Mutating a minibinder against a Bacillaceae GAF domain-containing protein

The starting design is a 63-residue minibinder that lays two helices against a GAF domain-containing protein from Bacillaceae. All structures and outcomes here are computed predictions, so experiments might show something different.

Target sequence: MDKSNLLDELRLEIGLVRDQVETLSSFYIGITRKFANLMQDRWSSVAIYETTSNAFIMKVCAGPCYLERLIPFGESILSTVAIRGELLFQEEANLQKVFLPFYKDHHLLGIITGHIPKESYEITEEDFSFVKEVGRFIEVQHEIFYPSNYRG

Starting design: MSEEEKEKKEFLIEQLENVKQVMKTAINQIEKSESVERVEKILERAYEGAEASFKNMIKYAKQ

Computed backbone of the complex, before any changes:
């Protein structure tokens, strides 16, 4: 299947999740499962971490969980991603790793993580652009659930 | 059982369900495979993913 067509299908499927959920947690679960279902021959695992006051907590993982559920702030790759504030790609042994932070008003909401075996799929700029689009979609959906412009 | 312990158990069950799905996916891929070389790679990937998942689940259970 052409990569462009596959990403277009995934974009449509993720968009439909919005209409099916009423909470941010259910939204994270929904988009993660759609991602994993369509990309299962390519991306081994997709997970979303939420940022708390002192740690990153895994809200959902589709596929194998390569990282721990609770990751304290400090020396972890997730803390590095938080400091850099942009997509991080890392390649180790047979595994490609993608990390994308997403925000509300400069506050880190969470991080999308992906683990992709080198033999199954080669990550390219199209994939990076797509993951960034998913991040933006999460940010928009979060704003719908928790509007920033509240005037009480 | 505390609410924290209930949440931990529910999460671990969910992750074990993910491992089941990994195995189911591997079975489907093997059934479609036309070469033993591909079957070997499918098994290796499934093993590596499951191993990582179990290690992390056990670590979390001990916390």

On binder helix 1, Phe11 rests against target Met58 and Arg69, Val22 covers target Gly63 and Pro64, and Gln29 hydrogen-bonds to target Asp41. Helix 2 meets target Pro117 through Arg45, then follows the target loop from Cys65 to Arg69, where the binder's Ser53 and Asn56 hydrogen-bond to the backbone. Each candidate is made from and compared with the working design, the best so far.

Candidate 1, V22E with G49N, ranks far worse. Binder Val22 offers a nonpolar surface to target Gly63 and Pro64, while Gly49 on helix 2 grazes target Pro64 and Tyr66. The mutant has no reliable placement, perhaps because larger, polar side chains fit poorly against this loop.

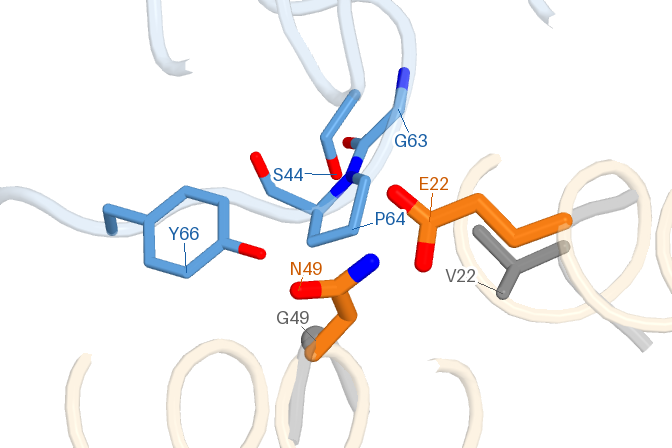
V22E and G49N overlaid on the earlier pose near target Gly63, Pro64 and Tyr66, with old side chains gray, new ones orange and target residues blue. Dashes in these pictures mark polar contacts in a single prediction; a bond that most other predictions lack is treated as absent in the text.

Candidate 2 combines R45E and G49Y and scores far below the working design. Its pose is uncertain. Glutamate reverses the charge facing target Pro117, and tyrosine may need more room than glycine leaves beside target Pro64.

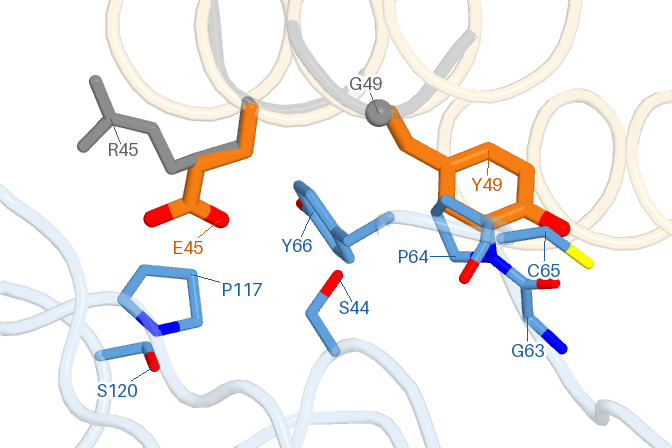
R45E and G49Y overlaid on the earlier pose, near target Pro64, Tyr66 and Pro117.

With N56T and K59S in candidate 3, predicted binding is greatly reduced. Binder Asn56 hydrogen-bonds to the backbone of target Cys65, Tyr66 and Leu67, and binder Lys59 forms a salt bridge with target Glu68. The replacements probably cannot reach these partners, though no dependable pose confirms it.

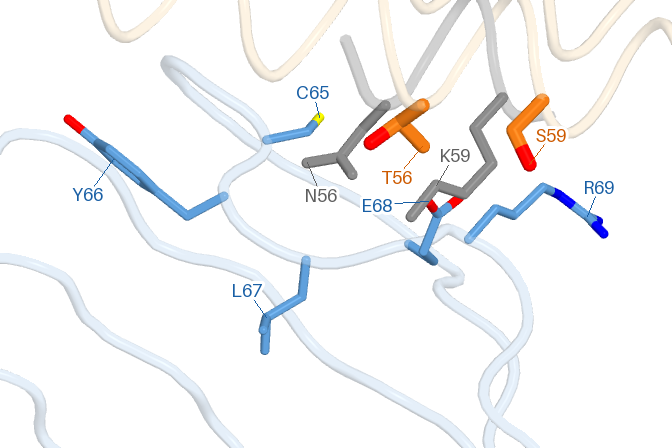
N56T and K59S along the target loop from Cys65 to Arg69.

Candidate 4, Q29D with R45E, ranks about the same and is not kept. Binder Asp29 loses glutamine's hydrogen bond to target Asp41. Binder Glu45 stays against target Pro117 and adds hydrogen bonds to the backbone of target Lys118 and Glu119, but approaches the latter's negative charge. With hydrogen bonds also shifting elsewhere, gains and losses may cancel.

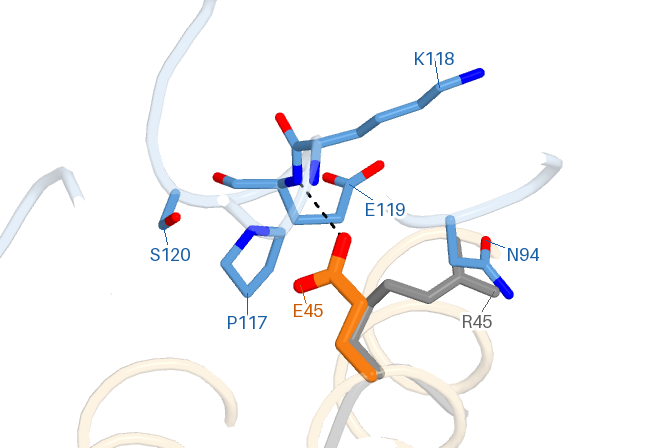
R45E near target Pro117, Lys118 and Glu119, with the old binder overlaid on the new pose.

Candidate 5 carries F11T and Y60F and ranks worse. Threonine removes the ring lying against target Met58 and Arg69, and phenylalanine lacks the hydroxyl with which tyrosine can hydrogen-bond to that arginine. Either loss could matter, and the new contacts are uncertain.

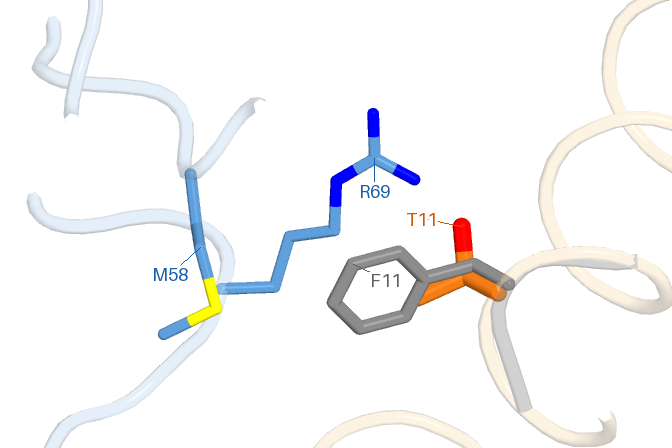
F11T overlaid on the earlier pose, beside target Met58 and Arg69.

In candidate 6, S53Y alone, the modelled interface deteriorates sharply. The small serine on helix 2 sits close enough to hydrogen-bond to the backbone of target Cys65. A bulky ring probably cannot fit there, and the binder is no longer placed with confidence.

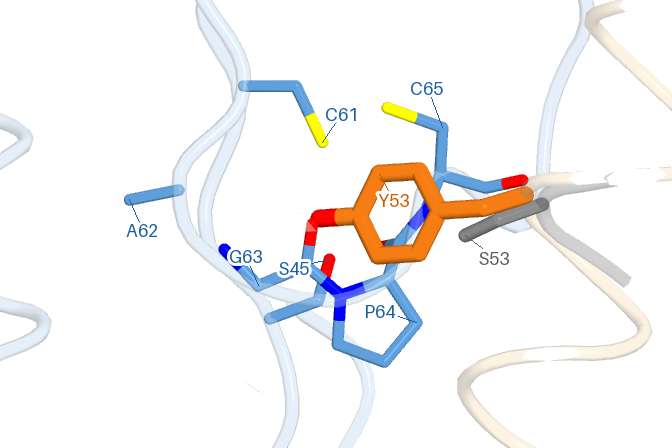
S53Y overlaid on the earlier pose, near target Cys61 through Cys65.

Candidate 7, F11T with S53M, scores far below the working design. It gives up both the aromatic contact with target Met58 and Arg69 and the hydroxyl facing target Cys65. Methionine may also crowd the loop, but the pose is too uncertain to tell.

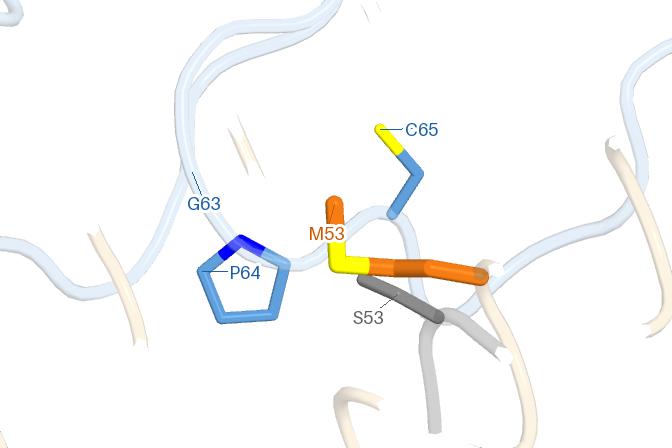
S53M beside target Gly63, Pro64 and Cys65.

For E48Y with S53N, candidate 8, predicted binding is reduced. Glu48 on helix 2 only brushes target Tyr66, and neither new side chain can be placed reliably. Asparagine can hydrogen-bond, yet it may be too large for the serine's place against target Cys65.

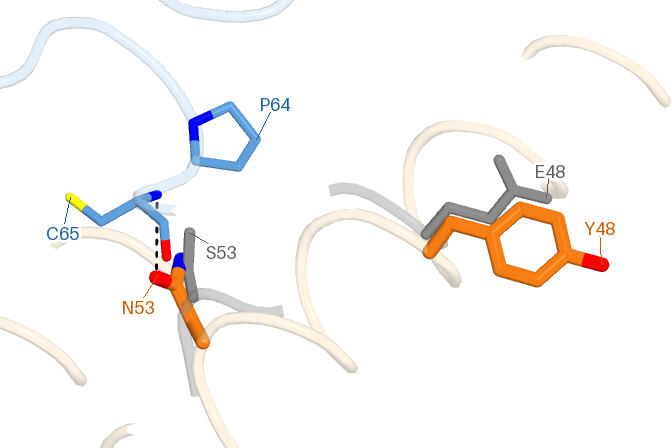
E48Y and S53N, with target Pro64 and Cys65.

Candidate 9, R45L with Y60E, ranks far better and becomes the working design. On helix 2, Leu45 keeps arginine's contact with target Pro117 and adds target Trp43 and Glu119. Binder Glu60 replaces tyrosine's hydrogen bond to target Arg69 with a salt bridge, and binder Val22 and Thr25 now also touch the target tryptophan. Leucine plausibly suits the nonpolar rings around it, and glutamate complements the arginine's positive charge, but their contributions cannot be separated.

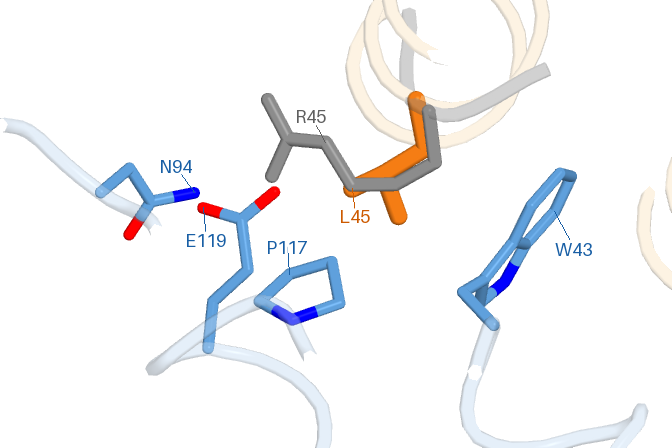
R45L among target Trp43, Asn94, Pro117 and Glu119.

Candidate 10 adds A26V and K41G, and the modelled interface deteriorates badly. Ala26 on helix 1 lies against target Trp43, and Lys41 on helix 2 forms a salt bridge with target Glu119. No clear pose emerges. Valine may crowd the ring, while glycine removes the charge and may loosen the helix.

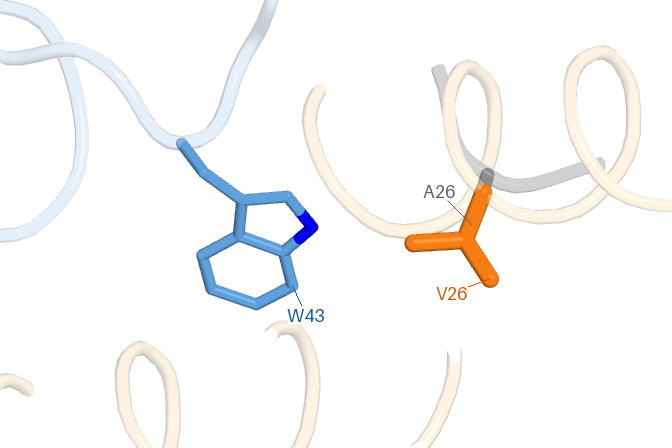
A26V beside target Trp43.

S53I and E60W put candidate 11 far below the working design. The mutations remove the hydroxyl facing target Cys65 and the charge paired with target Arg69. Bulky hydrophobic groups seem poor substitutes for these polar contacts, although their placement is unresolved.

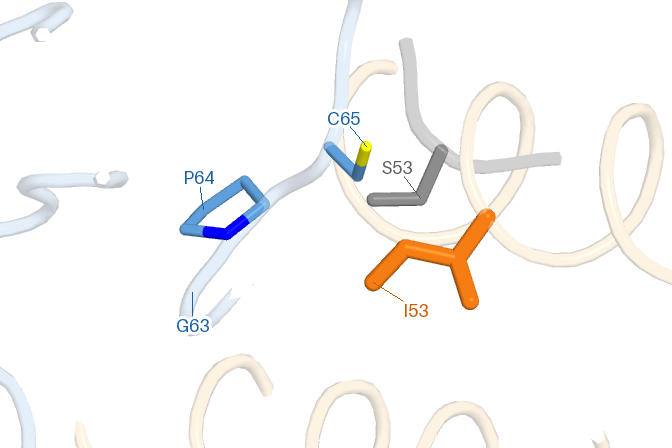
S53I near target Gly63, Pro64 and Cys65.

Candidate 12, F11W alone, scores above the working design and replaces it, carrying R45L and Y60E along. On helix 1, Trp11 keeps the contacts with target Met58 and Arg69 and extends to target Cys65, so the larger ring probably covers this patch more fully. Binder Ser53 gains a hydrogen bond between its own backbone and that cysteine's, while binder Gln15 and Asn18 lose some packing.

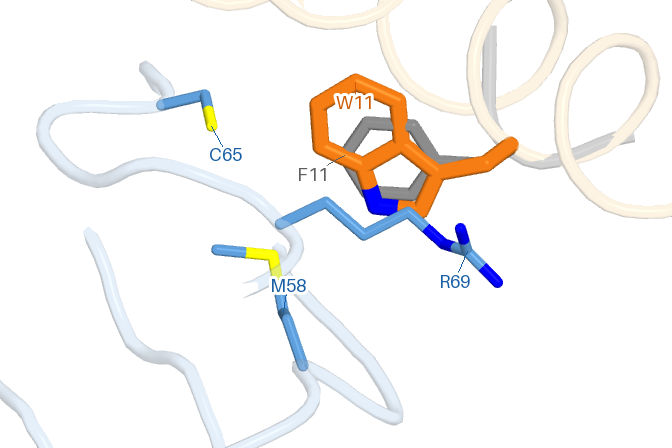
F11W beside target Met58, Cys65 and Arg69.

With Q15F and Q29R, candidate 13 ranks far worse. On helix 1, Gln15 only skims target Cys61 and Cys65, whereas Gln29 hydrogen-bonds to target Trp43 and the backbone of target Asp41. Arginine may disrupt that geometry, or phenylalanine may be too bulky. There is no trustworthy pose to decide between them.

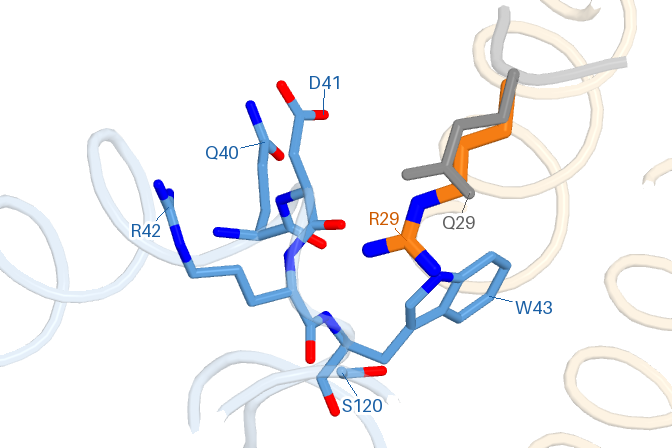
Q29R overlaid on the earlier pose, near target Gln40, Asp41 and Trp43.

Candidate 14 makes E7D and E48Q, and predicted binding is greatly reduced. Position 7 on helix 1 hardly meets target Arg69 before or after. Binder Gln48 loses glutamate's hydrogen bond to target Asn94, binder Gln21 stops packing against target Gln40, and the recently gained backbone bond to target Cys65 disappears. These modest changes do not fully explain so large a drop.

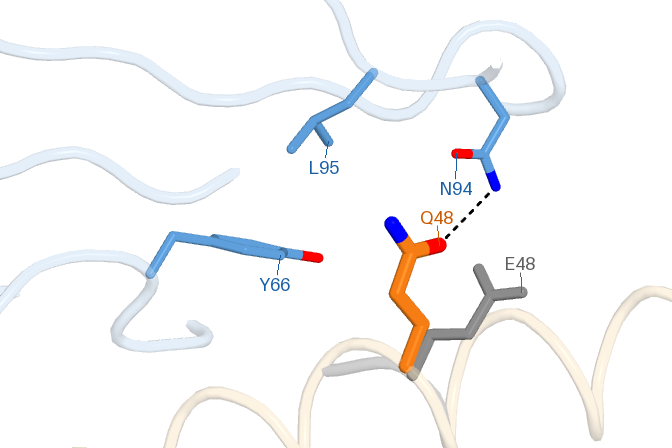
E48Q near target Tyr66, Asn94 and Leu95.

Candidate 15, L45S with A46I, scores far below the working design. Binder Ser45 hydrogen-bonds to target Glu119 but gives up leucine's packing against target Trp43, Pro117 and Glu119. Binder Ile46, despite its size, touches the tryptophan less than alanine does. The new polar bond apparently cannot make up for the lost packing.

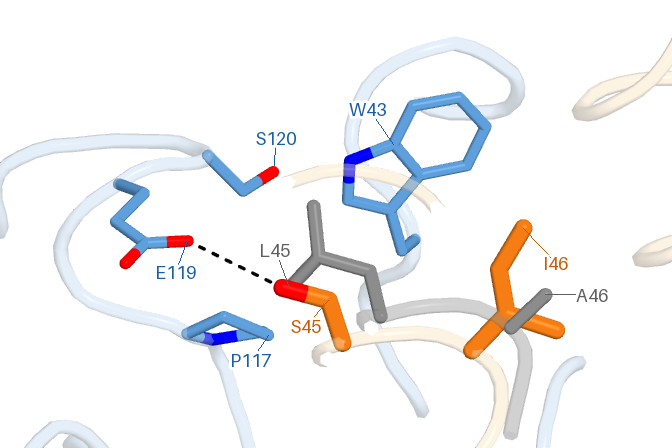
L45S and A46I near target Trp43, Pro117 and Glu119.

Under W11T and Q15G in candidate 16, the modelled interface deteriorates severely. Threonine is probably too small to span target Met58, Cys65 and Arg69 as tryptophan does, and glycine may destabilize helix 1. The resulting pose is unreliable.

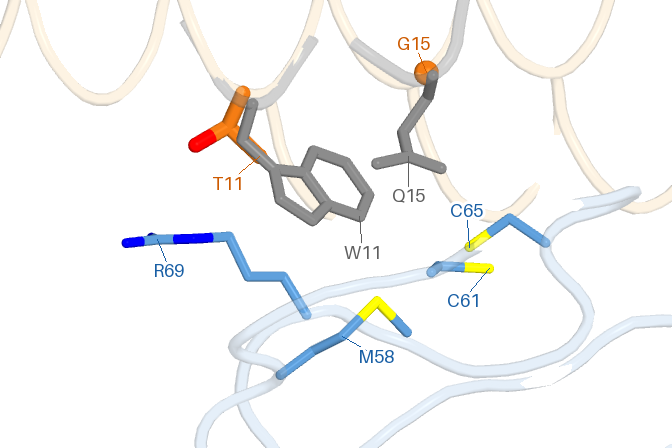
W11T and Q15G overlaid on the earlier pose, near target Met58, Cys61, Cys65 and Arg69.

Candidate 17 pairs I42H with S53V on helix 2 and ranks far worse. Histidine is more polar than the isoleucine resting on target Trp43, and valine's side chain cannot hydrogen-bond to the backbone of target Cys65. Either could explain why the binder finds no convincing position.

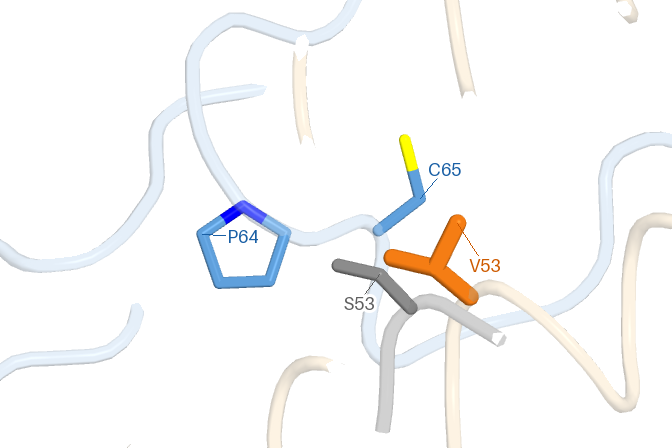
S53V beside target Pro64 and Cys65.

The best design overall is candidate 12, which carries F11W, R45L and Y60E and ranks far better than the start.

Final design: MSEEEKEKKEWLIEQLENVKQVMKTAINQIEKSESVERVEKILELAYEGAEASFKNMIKEAKQ

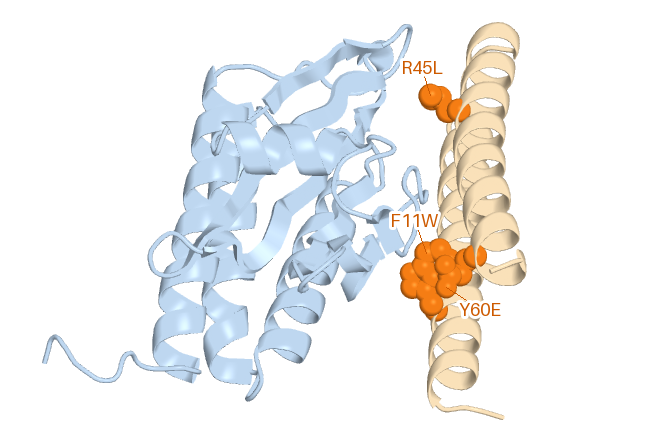
The final complex, with the target pale blue, the binder pale orange and the F11W, R45L and Y60E side chains as orange spheres.

The predictions favor a binder that covers two patches on this target. Over target Met58, Cys65 and Arg69, they favor a large aromatic residue at binder position 11, with tryptophan ahead of phenylalanine. Around target Trp43, they favor a largely nonpolar surface formed by binder Val22, Thr25, Ile42, Leu45 and Ala46, edged by hydrogen bonds from binder Gln29.

The favored design also holds the target loop's backbone with small polar side chains, binder Ser53 and Asn56, and reaches target Asn94 with binder Glu48. Its Lys41, Lys59 and Glu60 meet opposite charges on target Glu119, Glu68 and Arg69, respectively. The predictions argue against anything larger than serine at binder position 53, added bulk at 49, small polar residues at 11 or 45, and removal of these charge pairs. Only F11W and S53Y are tested alone, so the other preferences are inferences from contacts and paired mutations.